The target is a DUF493 domain-containing protein from Bacteroidia, possibly a single domain of it.

Target sequence: MEQEKYNKLRYQLMESFSWPSLYMFKFIIPNSDEKVNAIKALFPSETQFSYKTSKDLKFIGITVKKTMESADAVIDIYIKAQSIEGVMML

Starting antibody Fv, with each chain numbered sequentially: VH: EVQLVESGGGLVQPGGSLRLSCAASGFYIFQSYMHWVRQAPGKGLEWVAYISMFGFSTSYADSVKGRFTISADTSKNTAYLQMNSLRAEDTAVYYCARLEPSLLHELFDDNDYWGQGTLVTVSS VL: DIQMTQSPSSLSASVGDRVTITCRASQSISDELAWYQQKPGKAPKLLIYSVDDLESGVPSRFSGSRSGTDFTLTISSLQPEDFATYYCQQSYDTSLWTFGQGTKVEIK

Folding the sequences together gives this model.
Amino acid sequence: MEQEKYNKLRYQLMESFSWPSLYMFKFIIPNSDEKVNAIKALFPSETQFSYKTSKDLKFIGITVKKTMESADAVIDIYIKAQSIEGVMML
Amino acid sequence: EVQLVESGGGLVQPGGSLRLSCAASGFYIFQSYMHWVRQAPGKGLEWVAYISMFGFSTSYADSVKGRFTISADTSKNTAYLQMNSLRAEDTAVYYCARLEPSLLHELFDDNDYWGQGTLVTVSS
Amino acid sequence: DIQMTQSPSSLSASVGDRVTITCRASQSISDELAWYQQKPGKAPKLLIYSVDDLESGVPSRFSGSRSGTDFTLTISSLQPEDFATYYCQQSYDTSLWTFGQGTKVEIK
């Protein structure tokens, strides 16, 4: 069920991009330093992140632009991010 | 440059069918909320349907449930509205739009984009 | 269903006037309220999202506010290009997006 979702997503990524490609990740997480650090840990230490906190202070939006080698590399990031409680991936 | 181009409108008899298309360029629809919004002549805006991120979630206005189907083809970067069992009250200009919930606008500064609209006339 | 009731349905105003349009939600919608502008023969254009956040490129004479379930769009000094129809829109119930019926702003 969860596997079928990621299989379909991989197919869509392969159809939509010529890999390697610059890919934009967008995450919404609860406003927590722990969860911010968990997202950052999915990427190399030199990675540039853009952050914005919602005006009610409940959520943080995180944007990462990174050249990804393949659809599977993108999916691997999403699978790892899924384990972070309260994360929404866009 | 972002563009949304609707097509497929026209004259159809009651009970008939049409398929509207919305070809997107300048962004990838699989990462977007894609909507159809209609406007009957001289009337206000009426939301019709959306398909959300990765094409896995859809929703419909009650007035069209069971008759209309929203879908997307990511390889063509195109959204569709299949309209069946058409009625006179379905007569409208149909807009395709990329609309995001306010929270997503707030967090990512994403813009809304609208097509020019395509006219559907349901008449005998 | 969430109903959005706009008032007035139309108004006449002169360039330079302060214009206020009100939208009332039938229930709490938090800050999930947007304002759109539509000119004849054109697609709608987003002006304001989240009650009071201006969309990129929208002049600062547009502002929004909220009191409970009452939402207000204000144009501080009406310009010739502001004559249009304005709609509020809620996205609180993501299964059913709703527009107000519209407010037409006409030249006096």

All structures and changes in binding described here are computed predictions, not measurements.

The first design, heavy F54W+L107W, replaces Phe54, which lies against target Leu9, Tyr78 and Leu90, and Leu107, which meets target Ile28, Ser54 and Gly61. The pair is expected to lower affinity greatly, and the starting sequence remains the working design. The complex cannot be placed reliably, so crowding by either tryptophan is only a conjecture.

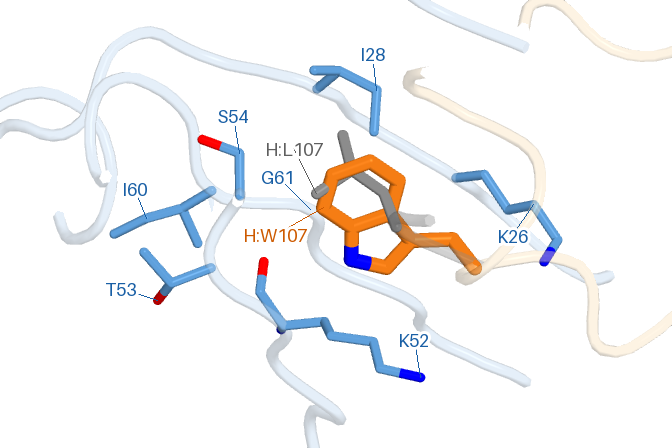
Heavy L107W near target Ile28, Ser54 and Gly61, with the old side chain gray, the new one orange and the target blue. Each close-up shows one of several predicted models, with close polar atoms joined by dashes; the description keeps to bonds found in a majority of the models.

In heavy M53I+L103S, Met53 has no lasting target contact to give up, while Leu103 rests on target Phe59. The variant should bind about as well as the working design and is not kept. Ile53 reaches target Gln12 and Ser103 loses contact, so a gain and a loss may cancel.

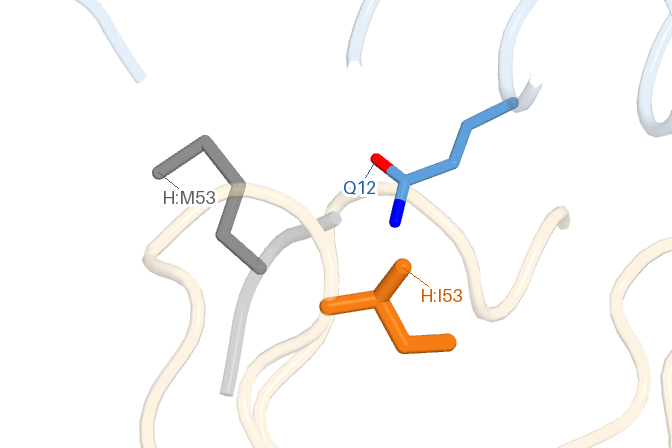
Heavy M53I beside target Gln12, with the old binder overlaid on the new pose.

Heavy F30L alters a CDR-H1 residue that covers target Leu13, Ser16 and Phe17. The binder bearing it is predicted to stick better and becomes the working design. Leu30 keeps target Leu13 and shifts to Leu9 and Gln12, suggesting that a branched aliphatic side chain fits this helix face better than a flat ring.

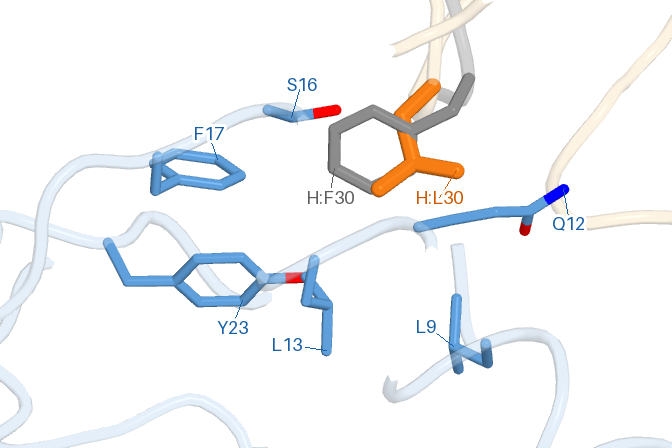
Heavy F30L among target Leu9, Gln12, Leu13, Ser16 and Phe17.

Heavy E106L removes a CDR-H3 glutamate that lies along target Ser54 and Lys55 and forms hydrogen bonds, involving backbone atoms, with Lys52 and Lys55. This sequence is predicted to bind more loosely and is discarded. Leu106 only grazes these residues, probably because a hydrocarbon side chain is a poor match for a polar, lysine-rich edge.

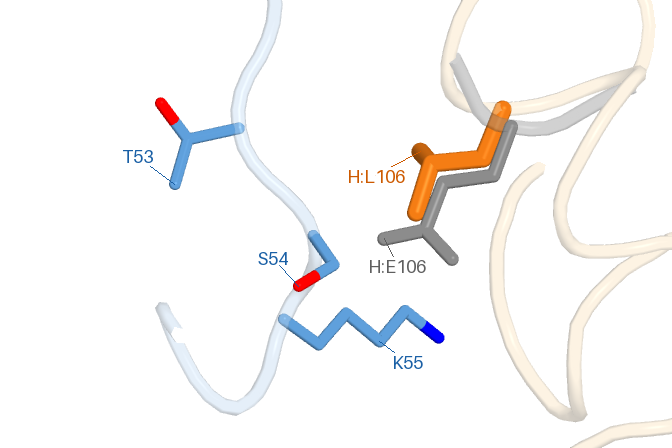
Heavy E106L beside target Thr53, Ser54 and Lys55.

Heavy L30M+F54A changes the new leucine on the target helix along with Phe54, which now touches target Leu9, Tyr78, Met89 and Leu90. The computed effect on binding is detrimental, and both mutations are dropped. Neither replacement reaches target Leu9, and Ala54 retains only Leu90. Lost hydrophobic contact is the likely cause, though the share of each mutation is unknown.

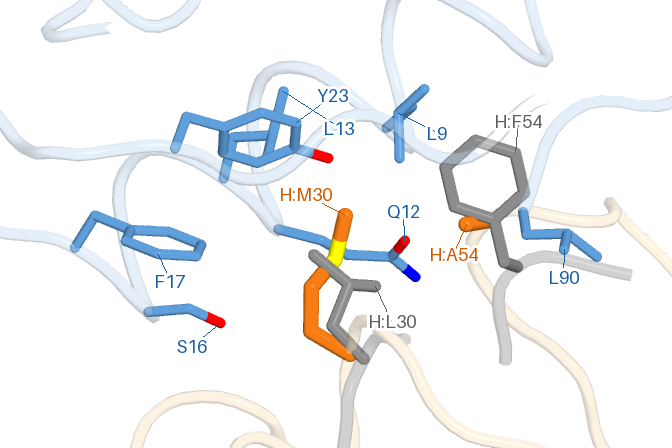
Heavy L30M+F54A with target Leu9, Gln12, Leu13 and Leu90.

Heavy F54L puts a leucine into that same cluster of target residues. The modelled grip neither tightens nor loosens appreciably, and Phe54 stays. Leu54 misses target Met89 but still meets Leu9, Tyr78 and Leu90, so the site seems to need hydrophobic bulk more than aromaticity.

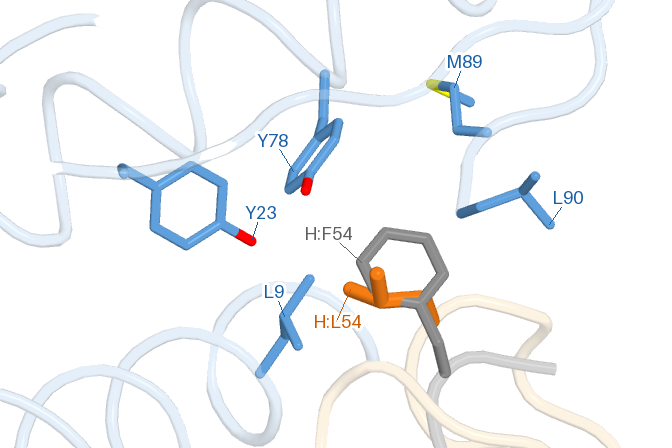
Heavy F54L among target Leu9, Tyr78, Met89 and Leu90.

Heavy S32Y+S52F enlarges two serines, in CDR-H1 and CDR-H2, that make no consistent contact with the target. The pair is expected to raise affinity and joins the working design. Phe52 settles against target Leu90, while Tyr32 just brushes Lys26. Covering unused surface plausibly helps, but neither mutation is tested alone.

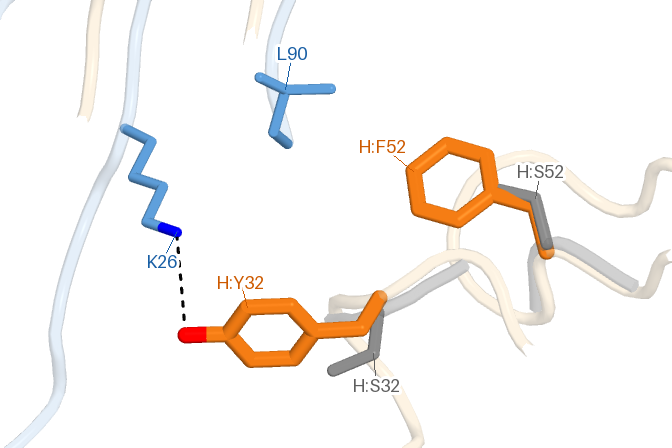
Heavy S32Y+S52F with target Lys26 and Leu90.

Heavy F56L+F108Y alters Phe56, which lies along target Lys5, Lys8 and Leu9, and Phe108, which sits among target Lys26, Ile28, Gly61 and Leu90. The variant should bind far less tightly than the working design and is set aside. Leu56 loses target Leu9, whereas Tyr108 keeps its neighbors and adds hydrogen bonds to the backbone of target Phe27 and Ile62. These contacts hardly explain so large a loss. Burying a hydroxyl may cost more than its bonds repay.

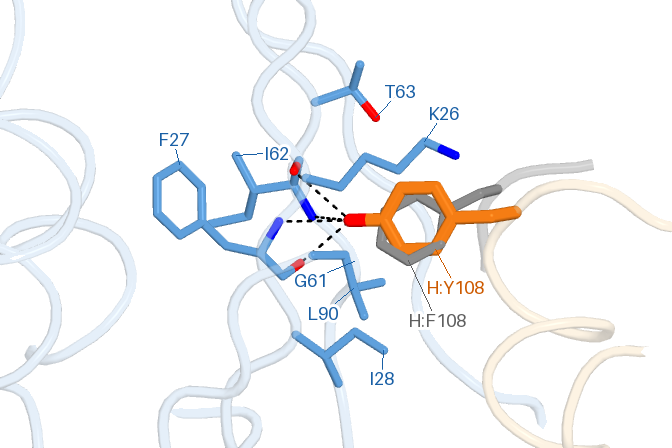
Heavy F108Y among target Lys26, Phe27, Ile28, Gly61, Ile62 and Leu90.

Heavy F54A+F56L shrinks two CDR-H2 rings that share target Leu9 and together span the surface from Lys5 to Leu90. This binder is predicted to stick worse than the working design, which is retained. Ala54 makes only glancing contacts and Leu56 keeps just target Lys5, so reduced packing is the probable cause. The loss is milder than with F56L+F108Y, which casts suspicion on heavy Tyr108 without isolating it.

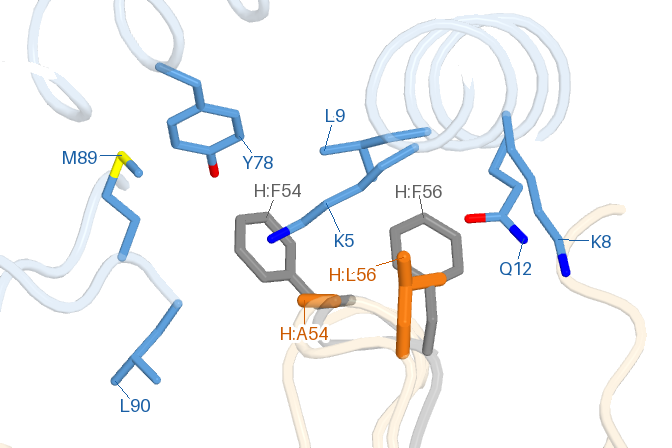
Heavy F54A+F56L with target Lys5, Lys8, Leu9, Tyr78 and Leu90.

The next design combines heavy L104I with light D52Q. Heavy Leu104 touches target Ile28 and Leu90, and light Asp52 forms a salt bridge with target Lys55. The sequence is predicted to bind more tightly, and both mutations are carried forward. Heavy Ile104 keeps only target Leu90, but heavy Leu103 now engages Ile28 and Phe59. Light Gln52 scarcely reaches target Lys55, which still pairs with light Asp53. Better seating of CDR-H3 may outweigh a redundant salt bridge, although the two effects cannot be separated.

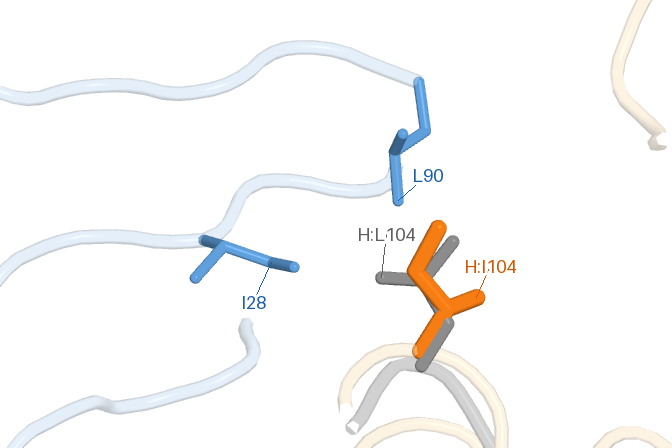
Heavy L104I beside target Ile28 and Leu90.

Heavy L107G strips away a side chain that contacts target Ile28, Thr53, Ser54 and Gly61. The predicted effect on binding is unfavorable, so Leu107 stays. Gly107 only skims target Lys52 and Gly61. Heavy His105 and Phe108 gain backbone hydrogen bonds to target Lys52 as heavy Glu106 loses its own, but these apparently cannot offset a vacated site and a more flexible loop.

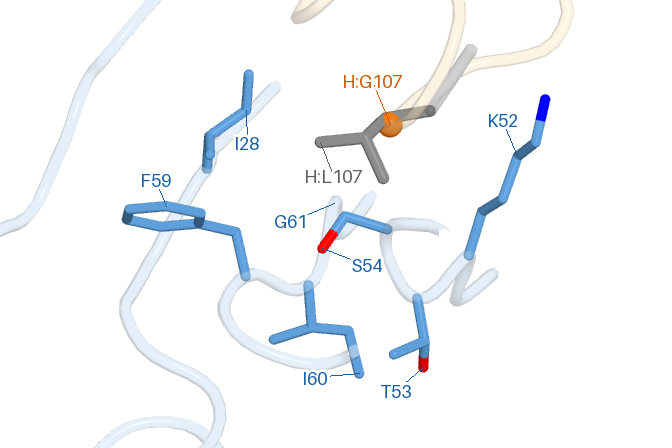
Heavy L107G near target Ile28, Lys52, Thr53, Ser54 and Gly61.

Heavy Y32D+L107F changes the same leucine together with Tyr32, which by now forms a hydrogen bond to target Lys26. The modelled grip loosens sharply, and the pair is rejected. Asp32 hardly reaches the lysine despite its complementary charge. Phe107 spreads onto target Phe59 and Ile60, while heavy Leu103 loses target Ile28 and Phe59. The ring may displace its neighbor, though the lost hydrogen bond could also matter.

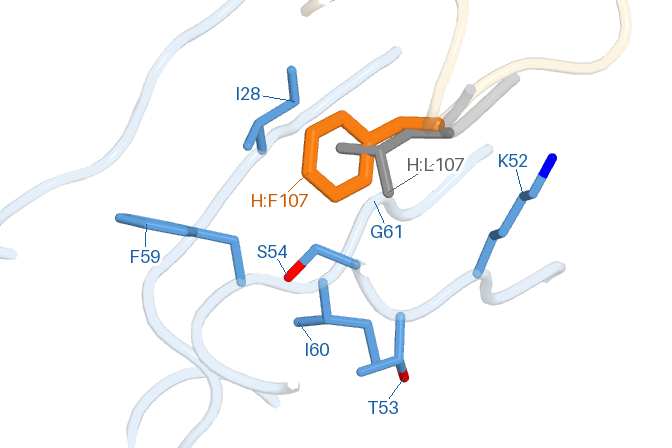
Heavy L107F among target Ile28, Ser54, Phe59, Ile60 and Gly61.

Light S91T modifies a CDR-L3 serine with no persistent target contact. It is expected to leave affinity essentially intact and is not adopted. Thr91 also stays clear of the target, presumably leaving the added methyl group nothing to act on.

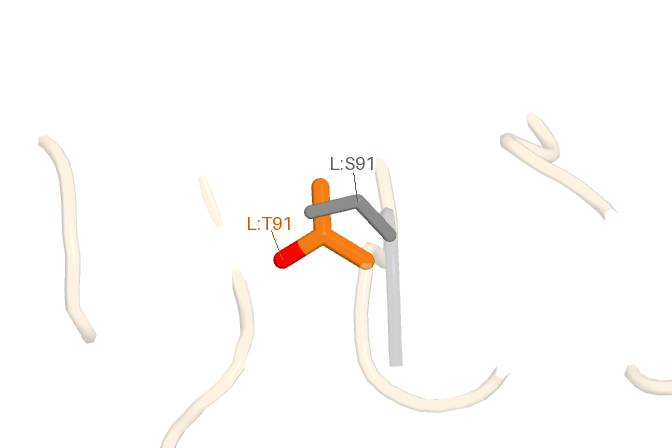
Light S91T, with no target residue close enough to be drawn.

Heavy I104W enlarges the isoleucine that touches target Leu90. The variant should bind less tightly than the working design, so Ile104 remains. Trp104 reaches target Ile28 as well as Leu90, but heavy Leu103 loses Ile28, suggesting that the indole competes with its neighbor for the same surface.

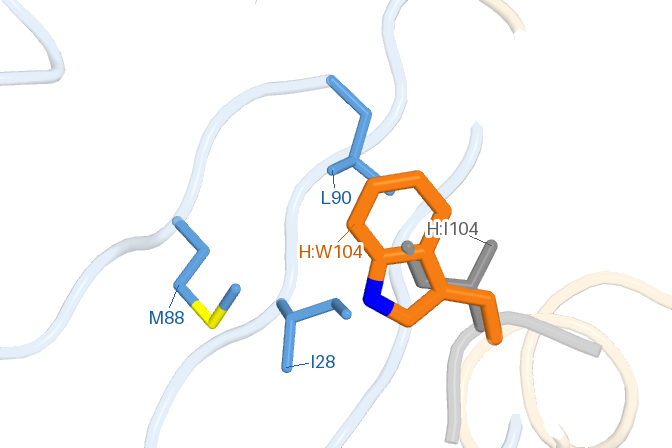
Heavy I104W beside target Ile28, Met88 and Leu90.

Heavy Y32L+L103A removes both the hydroxyl bonded to target Lys26 and the leucine resting on target Ile28 and Phe59. The binder is predicted to stick worse and is not kept. Leu32 cannot form the hydrogen bond and Ala103 loses contact. Either could account for the result, though the earlier tolerance of serine at heavy position 103, in a different pairing, cautions against blaming the alanine alone.

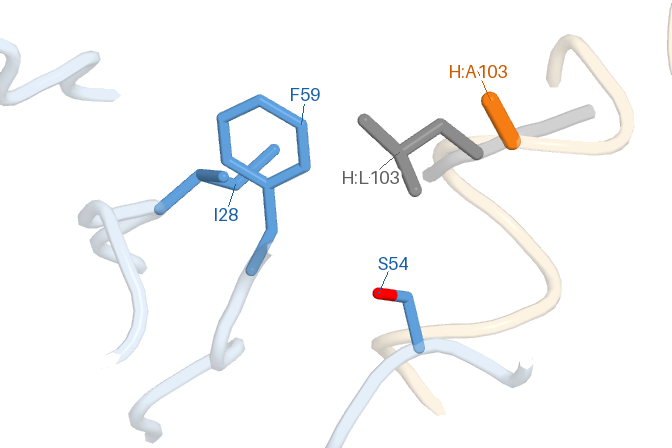
Heavy L103A near target Ile28, Ser54 and Phe59.

The best design overall carries heavy F30L+S32Y+S52F+L104I and light D52Q. It has a confidently modelled interface and is predicted to bind far better than the starting antibody.

Its sequence is: VH: EVQLVESGGGLVQPGGSLRLSCAASGFYILQYYMHWVRQAPGKGLEWVAYIFMFGFSTSYADSVKGRFTISADTSKNTAYLQMNSLRAEDTAVYYCARLEPSLIHELFDDNDYWGQGTLVTVSS VL: DIQMTQSPSSLSASVGDRVTITCRASQSISDELAWYQQKPGKAPKLLIYSVQDLESGVPSRFSGSRSGTDFTLTISSLQPEDFATYYCQQSYDTSLWTFGQGTKVEIK

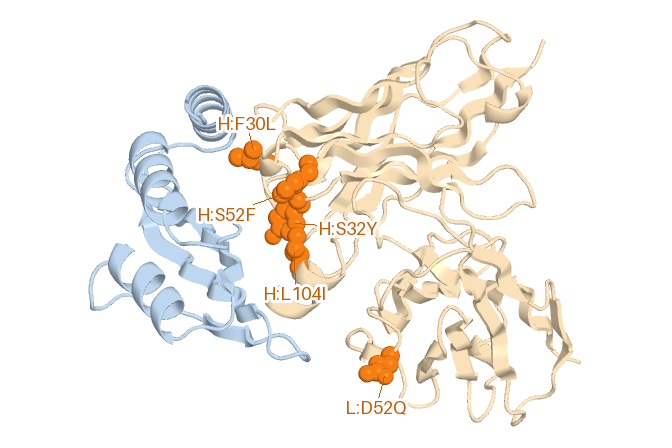
The whole final complex, with the target pale blue, the binder pale orange and side chains that differ from the start as orange spheres.

For this target, the predictions favor hydrophobic side chains of well-matched size, supplied by the heavy chain. Around target Leu9, Leu13 and Leu90, they favor leucine at heavy position 30 and phenylalanine or leucine at 54, accompanied by phenylalanines at 52 and 56. Across target Ile28, Phe59, Gly61 and Leu90, the favored CDR-H3 set is heavy Leu103, Ile104, Leu107 and Phe108.

The target's lysines appear to want polar partners: heavy Tyr32 and Asp110 for Lys26, heavy Glu106 and Asp109 around Lys52, and light Asp53 for Lys55. The salt bridge from light Asp52 seems dispensable.

On single mutations, the predictions argue against tryptophan at heavy 104, leucine at 106 and glycine at 107. Less certainly, because the evidence comes from pairs, they discourage alanine or tryptophan at heavy 54, leucine at 56, aromatic rings at 107, tyrosine at 108 and replacing Tyr32. New contacts seem to help only when they spare the packing already in place.